# Editing a nanobody against GltR

The target was the HTH-type transcriptional regulator GltR from Rhodobacterales, possibly just one domain of it: MDISLIKTFIEVARTGSFVAASSRLFVTQSAVSLRIQRLEDSLGHPLFIRSKAGAVLTPEGTQFERYALSLLKIWEEARQQISIPEGYTRAFYVGAEYSLWPLLGFAGWTPYRGPCPN

The starting binder was a 120-residue nanobody: QVQLQESGGGLVQAGGSLRLSCAASGSTSNIIIMGWYRQAPGKQRELVAHSHRTGITKYADSVKGRFTISRDNAKNTVYLQMNSLKPEDTAVYYCNAAKLRSARWADDYWGQGTQVTVSS

Modelled complex:
């Protein structure tokens, strides 16, 4: 999964326009269309209804938008965490607090392991 | 095959309010989106707000918190309540309806536009 698909989806949803999204992302309209098509294929559902006026979310697209915003937030937090000096790698505050935090914190997770342990 | 009739535009002082209405007639089945676009002189037409037939709404960032879209599906009518108007909101406001042609594509229908002018 390329994060550019998620960013492109969010921009089309926000602007309501493949054209406006392409301008804001500094890519071609064809690239925007291809990225959205790949995301829709991966999810198995159309995310937008298209017209000459622009694009609007389908019900599935509206549902996915919440997850897309969360995915982008987690990605940005991960990038921030791996750039912290001394190898601090706390990218998991959102995702790890449910399932992995007690294990990772207890089982020897260290902030000195660098940007990406795997 | 869809006709849109707008009303409610006019001249108002900054900080004031207007309510736009747009009624759809003709072949109105499968209108999935009704909404409002605006165009100021020398600018491109831009989305202001739209309402999906399921009740989901979307707003331009520049109008969030000030404008409220509502829709009466029984009357095929959409309303735009515009509060805290600014001179920057001066534009021709166009009603839009999107009627499904297929699962992924819709045809757009447009009203003739109604002028909104906000004076200082």
């Amino acid at each position: 999964m390329d994060i550019s698909l998620i960013k492109t989806f969010i921009e089309v949803a926000r602007t309501g326009s493949f054209v406006a999204a392409s301008s804001r992302l500094f890519v071609t309209q064809s690239a925007v269309s291809l990225r959205i098509q790949r995301l829709e294929d991966s999810l198995g559902h159309p995310l937008f209804i298209r017209s000459k006026a622009g694009a609007v979310l389908t019900p599935e697209g509206t549902q996915f938008e919440r997850y897309a915003l969360s995915l982008l937030k987690i990605w940005e937090e991960a990038r921030q965490q791996i750039s912290i000096p001394e190898g601090y790698t706390r990218a998991f505050y959102v995702g790890a607090e449910y399932s992995l935090w007690p294990l990772l914190g207890f089982a020897g997770w260290t902030p000195y392991r660098g940007p990406c342990p795997n | 095959q869809v006709q849109l009739q707008e009303s409610g535009g006019g001249l108002v002082q900054a900080g004031g309010s207007l309510r736009l209405s747009c009624a759809a007639s003709g072949s109105t089945s499968n209108i999935i989106i009704m909404g409002w676009y605006r165009q100021a002189p020398g600018k491109q037409r831009e989305l202001v707000a739209h309402s999906h037939r399921t009740g989901i709404t979307k707003y331009a960032d520049s109008v969030k918190g000030r404008f409220t879209i509502s829709r009466d599906n029984a009357k095929n009518t959409v309303y735009l309540q515009m509060n805290s108007l600014k001179p920057e909101d001066t534009a021709v406001y166009y009603c839009n309806a999107a009627k499904l042609r297929s699962a992924r594509w819709a045809d757009d229908y447009w009203g003739q536009g109604t002028q909104v002018t906000v004076s200082s």

The site centred on the target's strand residues Ile49, Arg50 and Val56 and the loop from Ser51 to Ala53. The binder's CDR3 ran alongside Arg50 and that loop, while CDR1 and CDR2 supplied mostly hydrophobic contacts. Numbering is sequential along each chain, with no antibody scheme.

All structures and binding changes here were predicted by computer, not measured in the lab. Each candidate was built on the incumbent, the best design so far, and compared with it.

## Candidate 1

Binder Ile32 to Met came with Asp108 to Pro. Ile32 had rested on target Ile49, while Asp108 had hydrogen-bonded to Ser51 and the backbone of Lys52 and Ala53. With these edits, the predicted complex was far weaker, and the starting design stayed. No reliable pose emerged, plausibly because proline cannot replace aspartate's hydrogen bonds.

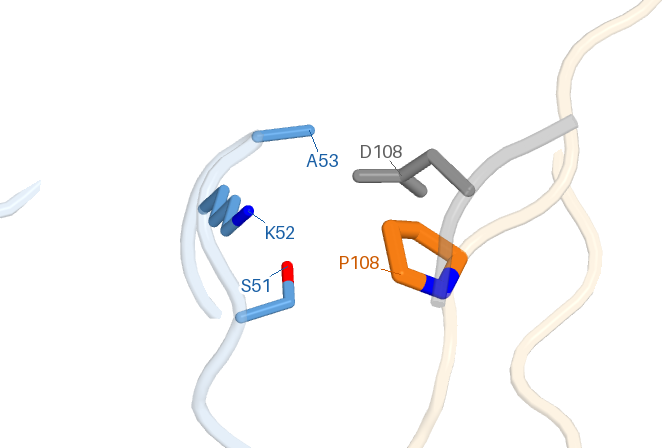
Asp108 to Pro beside Ser51, Lys52 and Ala53, with the old side chain gray, the new one orange and target residues blue. Here and below, any dashes link polar atoms that lie close in one sampled model; the description keeps to bonds found in a majority of the models.

## Candidate 2

Binder Ile32, on target Ile49, went to Val, and Arg104 to Gly. Arg104 had touched Pro46, formed a salt bridge with Glu40 and bonded backbone to backbone with Arg50, close to that residue's like charge. For this variant, predicted binding improved, and it became the incumbent.

Val32 still met Ile49, where binder Ile33 gained contact and Leu100 largely withdrew. Gly104 kept the backbone bond. Relief of repulsion may have outweighed the lost salt bridge, though neither edit was isolated.

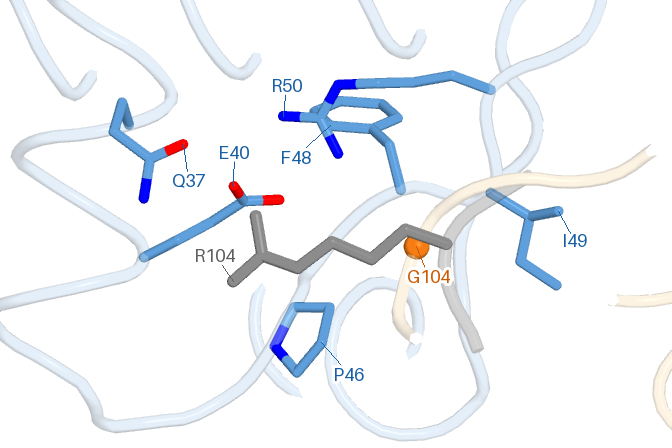
Arg104 to Gly, with target Glu40, Pro46 and Arg50.

## Candidate 3

Binder Lys58 to Asp was paired with Gly104 to Asp. The old residues had hydrogen-bonded to the backbone of target Ala13 and Arg50, respectively. In predicted binding, the pair left the binder far inferior to the incumbent. The binder could not be placed reliably, perhaps because aspartate cannot donate lysine's hydrogen bond.

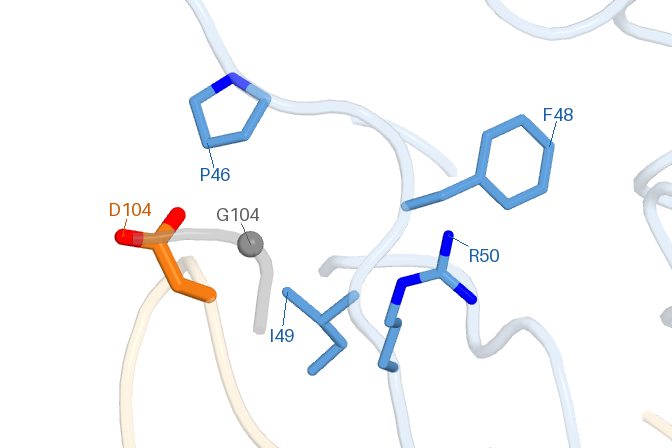
Gly104 to Asp, with target Pro46, Phe48, Ile49 and Arg50.

## Candidate 4

Binder Leu100, grazing target Ile49, went to Phe, and Gly104, bonded to Arg50, went to Glu. With both introduced, the modelled complex was much weaker and its geometry uncertain. An acid near Arg50 evidently guaranteed nothing, and either larger side chain may have been hard to fit.

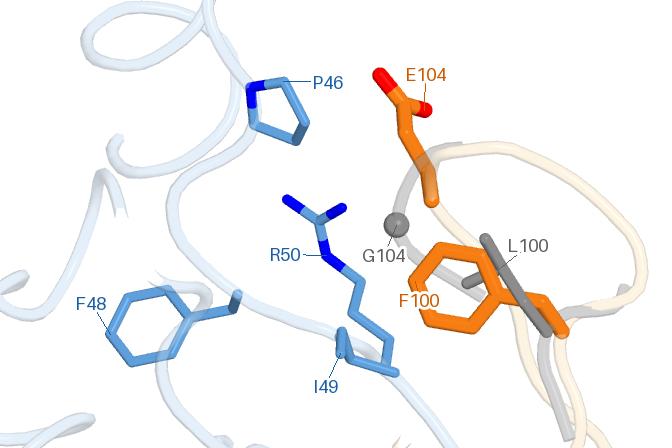
Gly104 to Glu and Leu100 to Phe, with target Pro46, Ile49 and Arg50.

## Candidate 5

Binder His52 to Gln accompanied Ile56 to Trp. Both old residues had touched target Pro59, and Ile56 also Thr62. For this variant, predicted binding deteriorated sharply, with no dependable pose. Tryptophan may have been too bulky for this patch, or glutamine too polar.

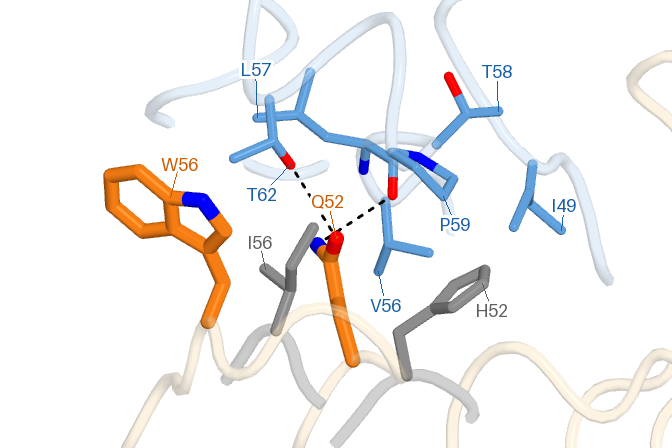
His52 to Gln and Ile56 to Trp, with target Thr58, Pro59 and Thr62.

## Candidate 6

Binder Val32 went to Ser and Leu100 to Tyr. Both had met target Ile49, the leucine only faintly. The edits were predicted to make the binder far inferior to the incumbent, and its placement was unresolved. Serine probably offered Ile49 too little hydrophobic surface, though tyrosine could also have interfered.

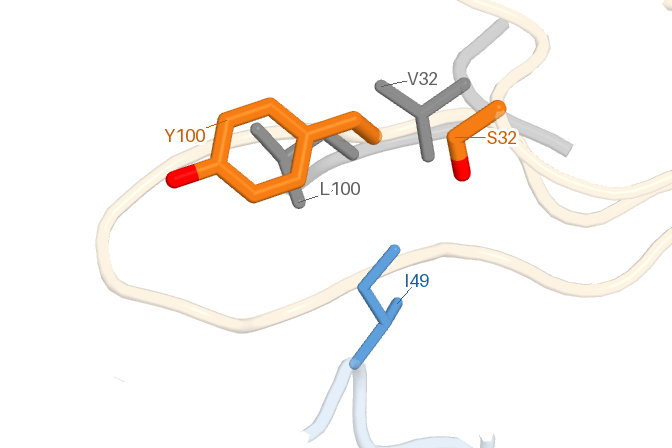
Val32 to Ser and Leu100 to Tyr, with target Ile49.

## Candidate 7

Binder Lys58, bonded to the backbone of target Ala13, went to Ile, and Leu100, skimming Ile49, to Val. When these were introduced, the computed complex was far weaker, without a settled arrangement. As in candidate 3, losing lysine's hydrogen bond was a plausible but unisolated cause.

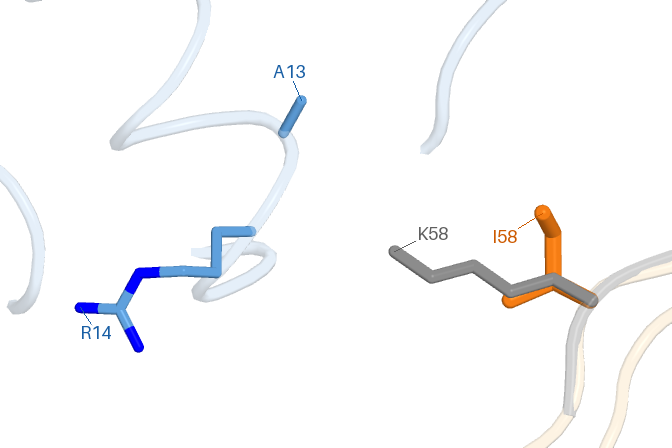
Lys58 to Ile, laid onto the earlier design's pose, with target Ala13 and Arg14.

## Candidate 8

Binder His52 to Leu came with Ala106 to Phe. His52 had touched target Pro59, and Ala106 had paired its backbone with that of Arg50. For this variant, expected binding fell steeply, and no trustworthy pose remained. A large ring at 106 might have disturbed the backbone pairing.

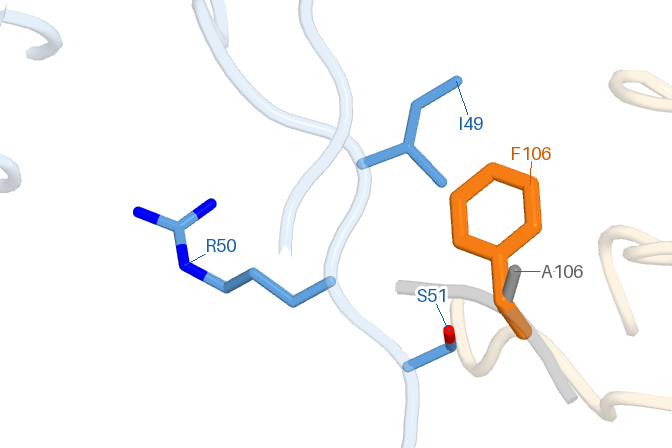
Ala106 to Phe, laid onto the earlier design's pose, with target Ile49, Arg50 and Ser51.

## Candidate 9

Binder Gly104, bonded to target Arg50, went to Pro, and Asp108, bonded to the Ser51 loop, to Met. In modelled binding, the result was far inferior to the incumbent and could not be positioned with confidence. Proline restricts the backbone and methionine lacks a carboxylate, so either anchor may have failed.

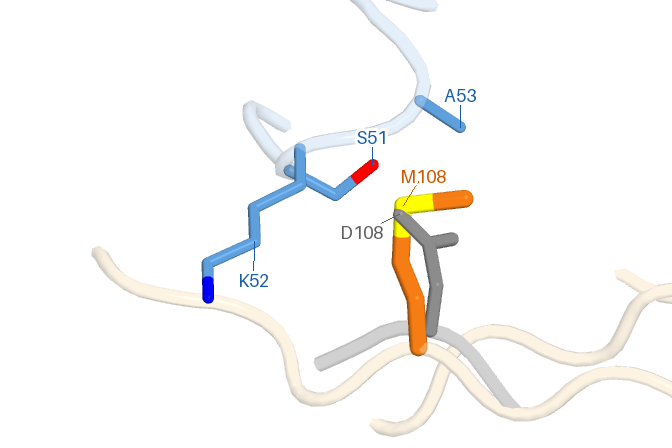
Asp108 to Met, laid onto the earlier design's pose, with target Ser51, Lys52 and Ala53.

## Candidate 10

Binder Ala106 to Gly joined Asp108 to Pro, at the residues holding target Arg50 and the following loop. With these edits, the predicted complex was much weaker, and its pose was unreliable. Every replacement of Asp108 had now accompanied a large loss, suggesting that its hydrogen bonds mattered.

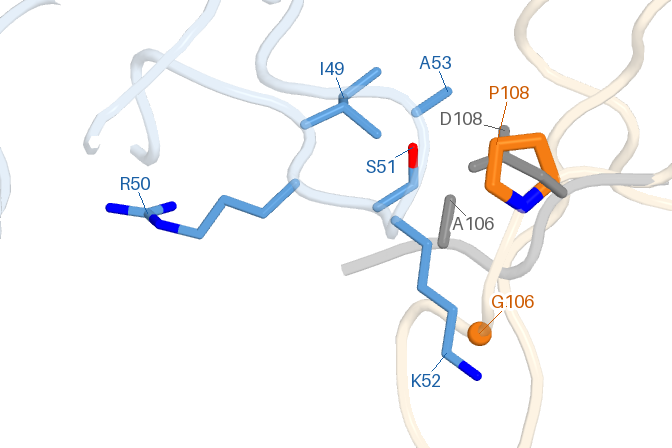
Asp108 to Pro and Ala106 to Gly, laid onto the earlier design's pose, with target Ile49 through Ala53.

## Candidate 11

Binder Ile56, against target Pro59 and Thr62, went to Ala, and Ala106, paired with Arg50, to Asn. For this variant, computed binding deteriorated greatly, leaving no clear pose. Since both Ala and Trp at 56 had appeared in poor candidates, a medium-sized side chain may fit best.

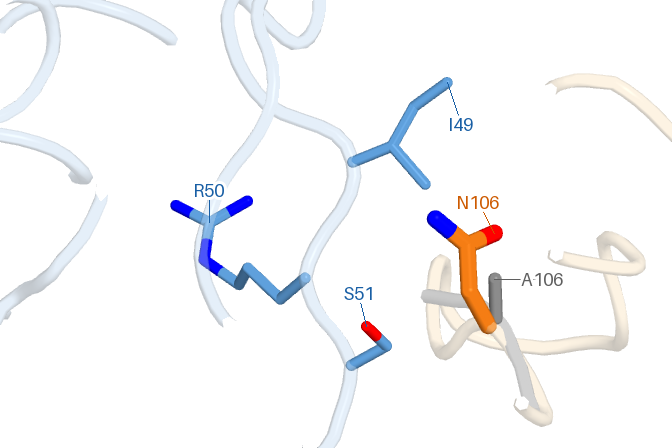
Ala106 to Asn, laid onto the earlier design's pose, with target Ile49, Arg50 and Ser51.

## Candidate 12

Binder Gly104 went back to Arg and Ala106 to Gly. Both had bonded to the backbone of target Arg50. The pair was predicted to leave the binder far inferior to the incumbent, with its placement in doubt. Arginine may have restored the repulsion, while glycine at 106 may have loosened the loop.

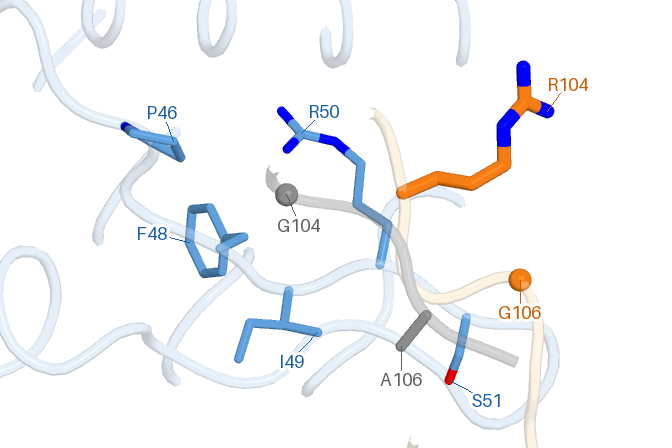
Gly104 to Arg and Ala106 to Gly, laid onto the earlier design's pose, with target Pro46, Arg50 and Ser51.

## Candidate 13

Binder His52, on target Pro59, went to Leu, and Ala106, paired with Arg50, to Tyr. When both were introduced, the modelled complex was far weaker and poorly defined. This echoed candidate 8, without separating the leucine's effect from the ring's.

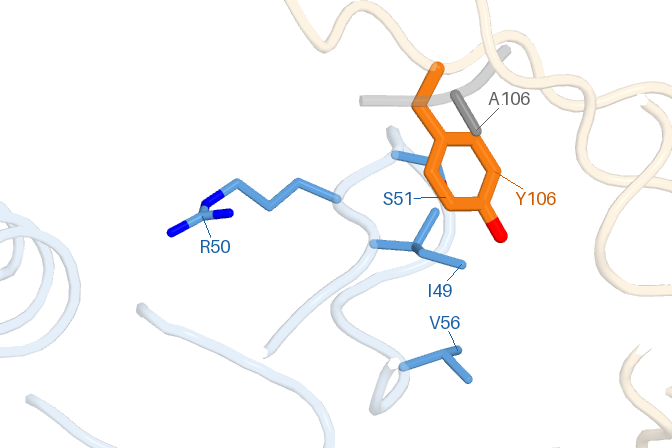
Ala106 to Tyr, laid onto the earlier design's pose, with target Ile49, Arg50, Ser51 and Val56.

## Candidate 14

Binder Ile33 to Val came with Ala103 to Pro. Ile33 had touched target Ile49 and Val56, and Ala103 had brushed Pro46. For this variant, predicted binding improved, and both edits were carried forward.

Val33 kept only Val56, and Pro103 still just brushed Pro46. The contacts did not explain the gain, though proline may have stiffened CDR3 in a useful shape.

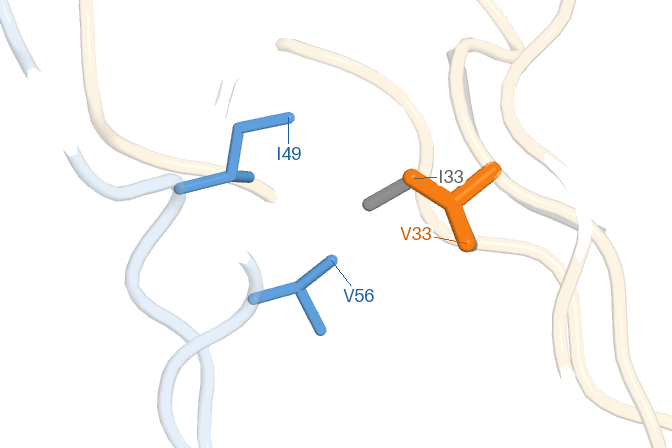
Ile33 to Val, with target Ile49 and Val56.

## Candidate 15

Binder Val32, by now only grazing target Ile49, went back to Ile, and Gly104, bonded to Arg50, to Asn. In computed binding, this design was far inferior to the incumbent.

Ile32 sat against Ile49 and Asn104 kept the backbone bond, but binder Ile56 lost target Pro59. Those modest changes hardly explained the drop. One possibility is that the loop preferred glycine's backbone freedom at 104.

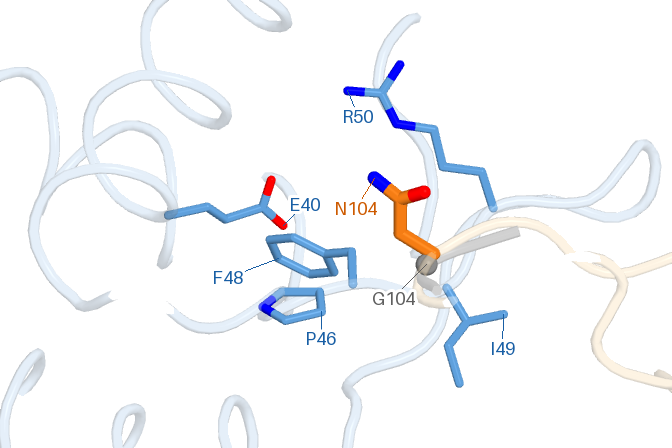
Gly104 to Asn, with target Glu40, Pro46 and Arg50.

## Candidate 16

Binder His52, on target Pro59, went to Leu, and Ala98, which had no steady contact, also to Leu. With these edits, the predicted complex was tighter, and this became the incumbent.

Leu52 met both Thr58 and Pro59, and Leu98 reached Val56, so added hydrophobic contact was the likely benefit. That Leu52 was accommodated here pointed to the rings at 106 as the trouble in candidates 8 and 13.

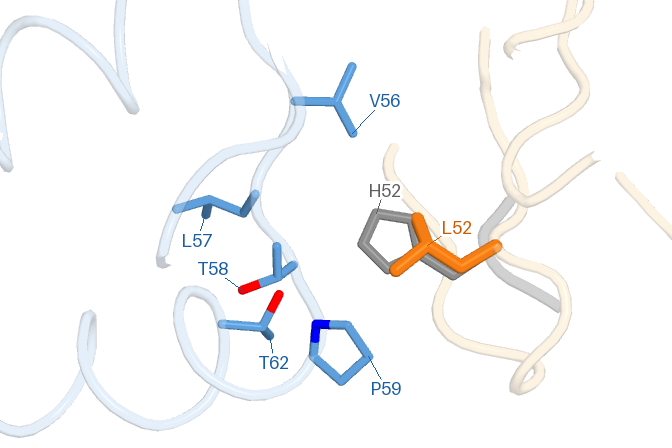
His52 to Leu, with target Thr58, Pro59 and Thr62.

## Candidate 17

Binder Leu98, against target Val56, went to Ile, and Ala106, paired with Arg50, to Glu. For this variant, expected binding deteriorated severely, and no credible pose was found. Isoleucine's branching may have spoiled the fit, but every departure from Ala106 had accompanied such a loss.

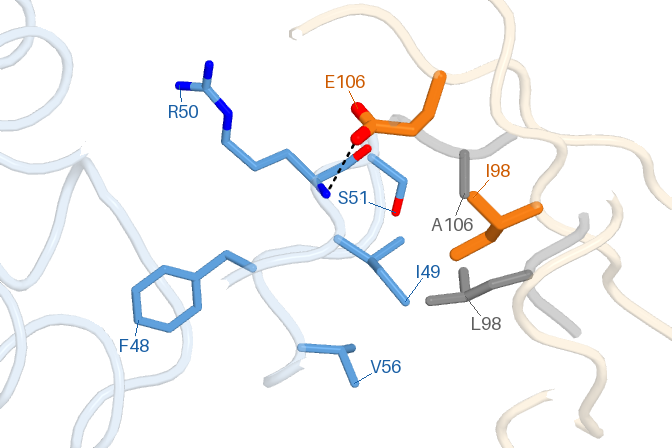
Ala106 to Glu and Leu98 to Ile, with target Ile49, Arg50 and Val56.

## Candidate 18

Binder Val32 to Thr came with Pro103 to Asp. The old residues had lightly touched target Ile49 and Pro46, respectively. The pair was predicted to make the binder far inferior to the incumbent.

Thr32 still grazed Ile49, but Asp103 had no steady partner. Binder Gly104 lost its bond to Arg50, and Leu52 lost Thr58. Removing proline may have let the neighbouring backbone slip.

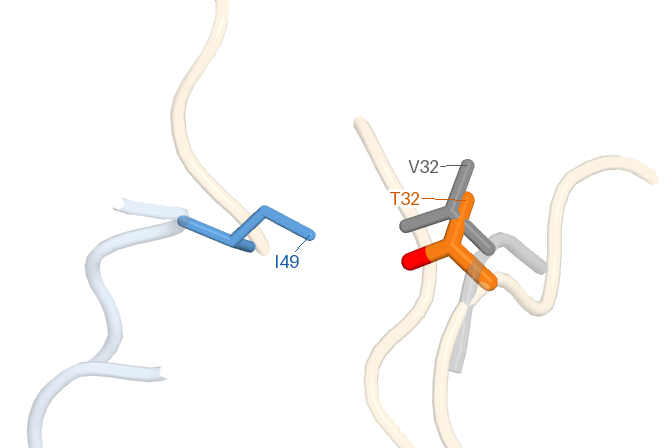
Val32 to Thr, with target Ile49.

## The final design

Candidate 16 was the best overall, with a confidently modelled interface and far better predicted binding than the start. It carried Ile32 to Val, Ile33 to Val, His52 to Leu, Ala98 to Leu, Ala103 to Pro and Arg104 to Gly.

Its sequence: QVQLQESGGGLVQAGGSLRLSCAASGSTSNIVVMGWYRQAPGKQRELVAHSLRTGITKYADSVKGRFTISRDNAKNTVYLQMNSLKPEDTAVYYCNALKLRSPGWADDYWGQGTQVTVSS

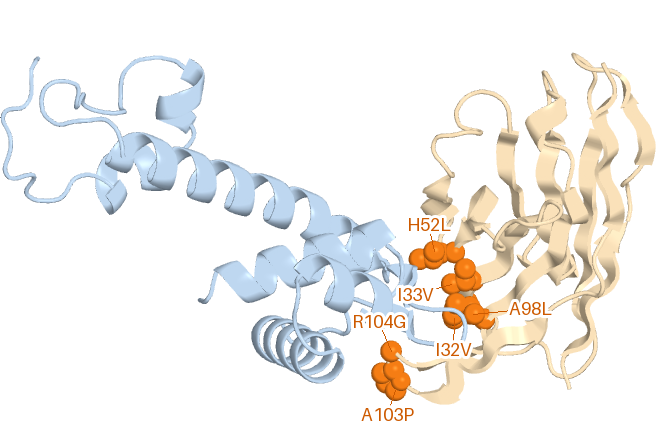
The final complex, target pale blue and binder pale orange, with side chains that differ from the start as orange spheres.

## What this target wants

Because edits came in pairs, these preferences are inferences. The predictions favor a CDR3 that pairs its backbone with target Arg50 through Gly104 and Ala106, with Pro103 just before them and Trp105 lying against the arginine. They also favor hydrogen bonds from binder Asp108 to the Ser51 loop and from Lys58 to the backbone of Ala13.

Elsewhere they favor medium-sized aliphatic side chains: binder Leu52 against target Thr58 and Pro59, Ile56 against Pro59 and Thr62, and Leu98 beside His50 on Val56. Valines at binder positions 32 and 33 were part of the best combination.

They argue against adding a side chain at 104, replacing Ala106, Asp108 or Lys58, making position 32 polar, or introducing aromatic rings at 56 or 100.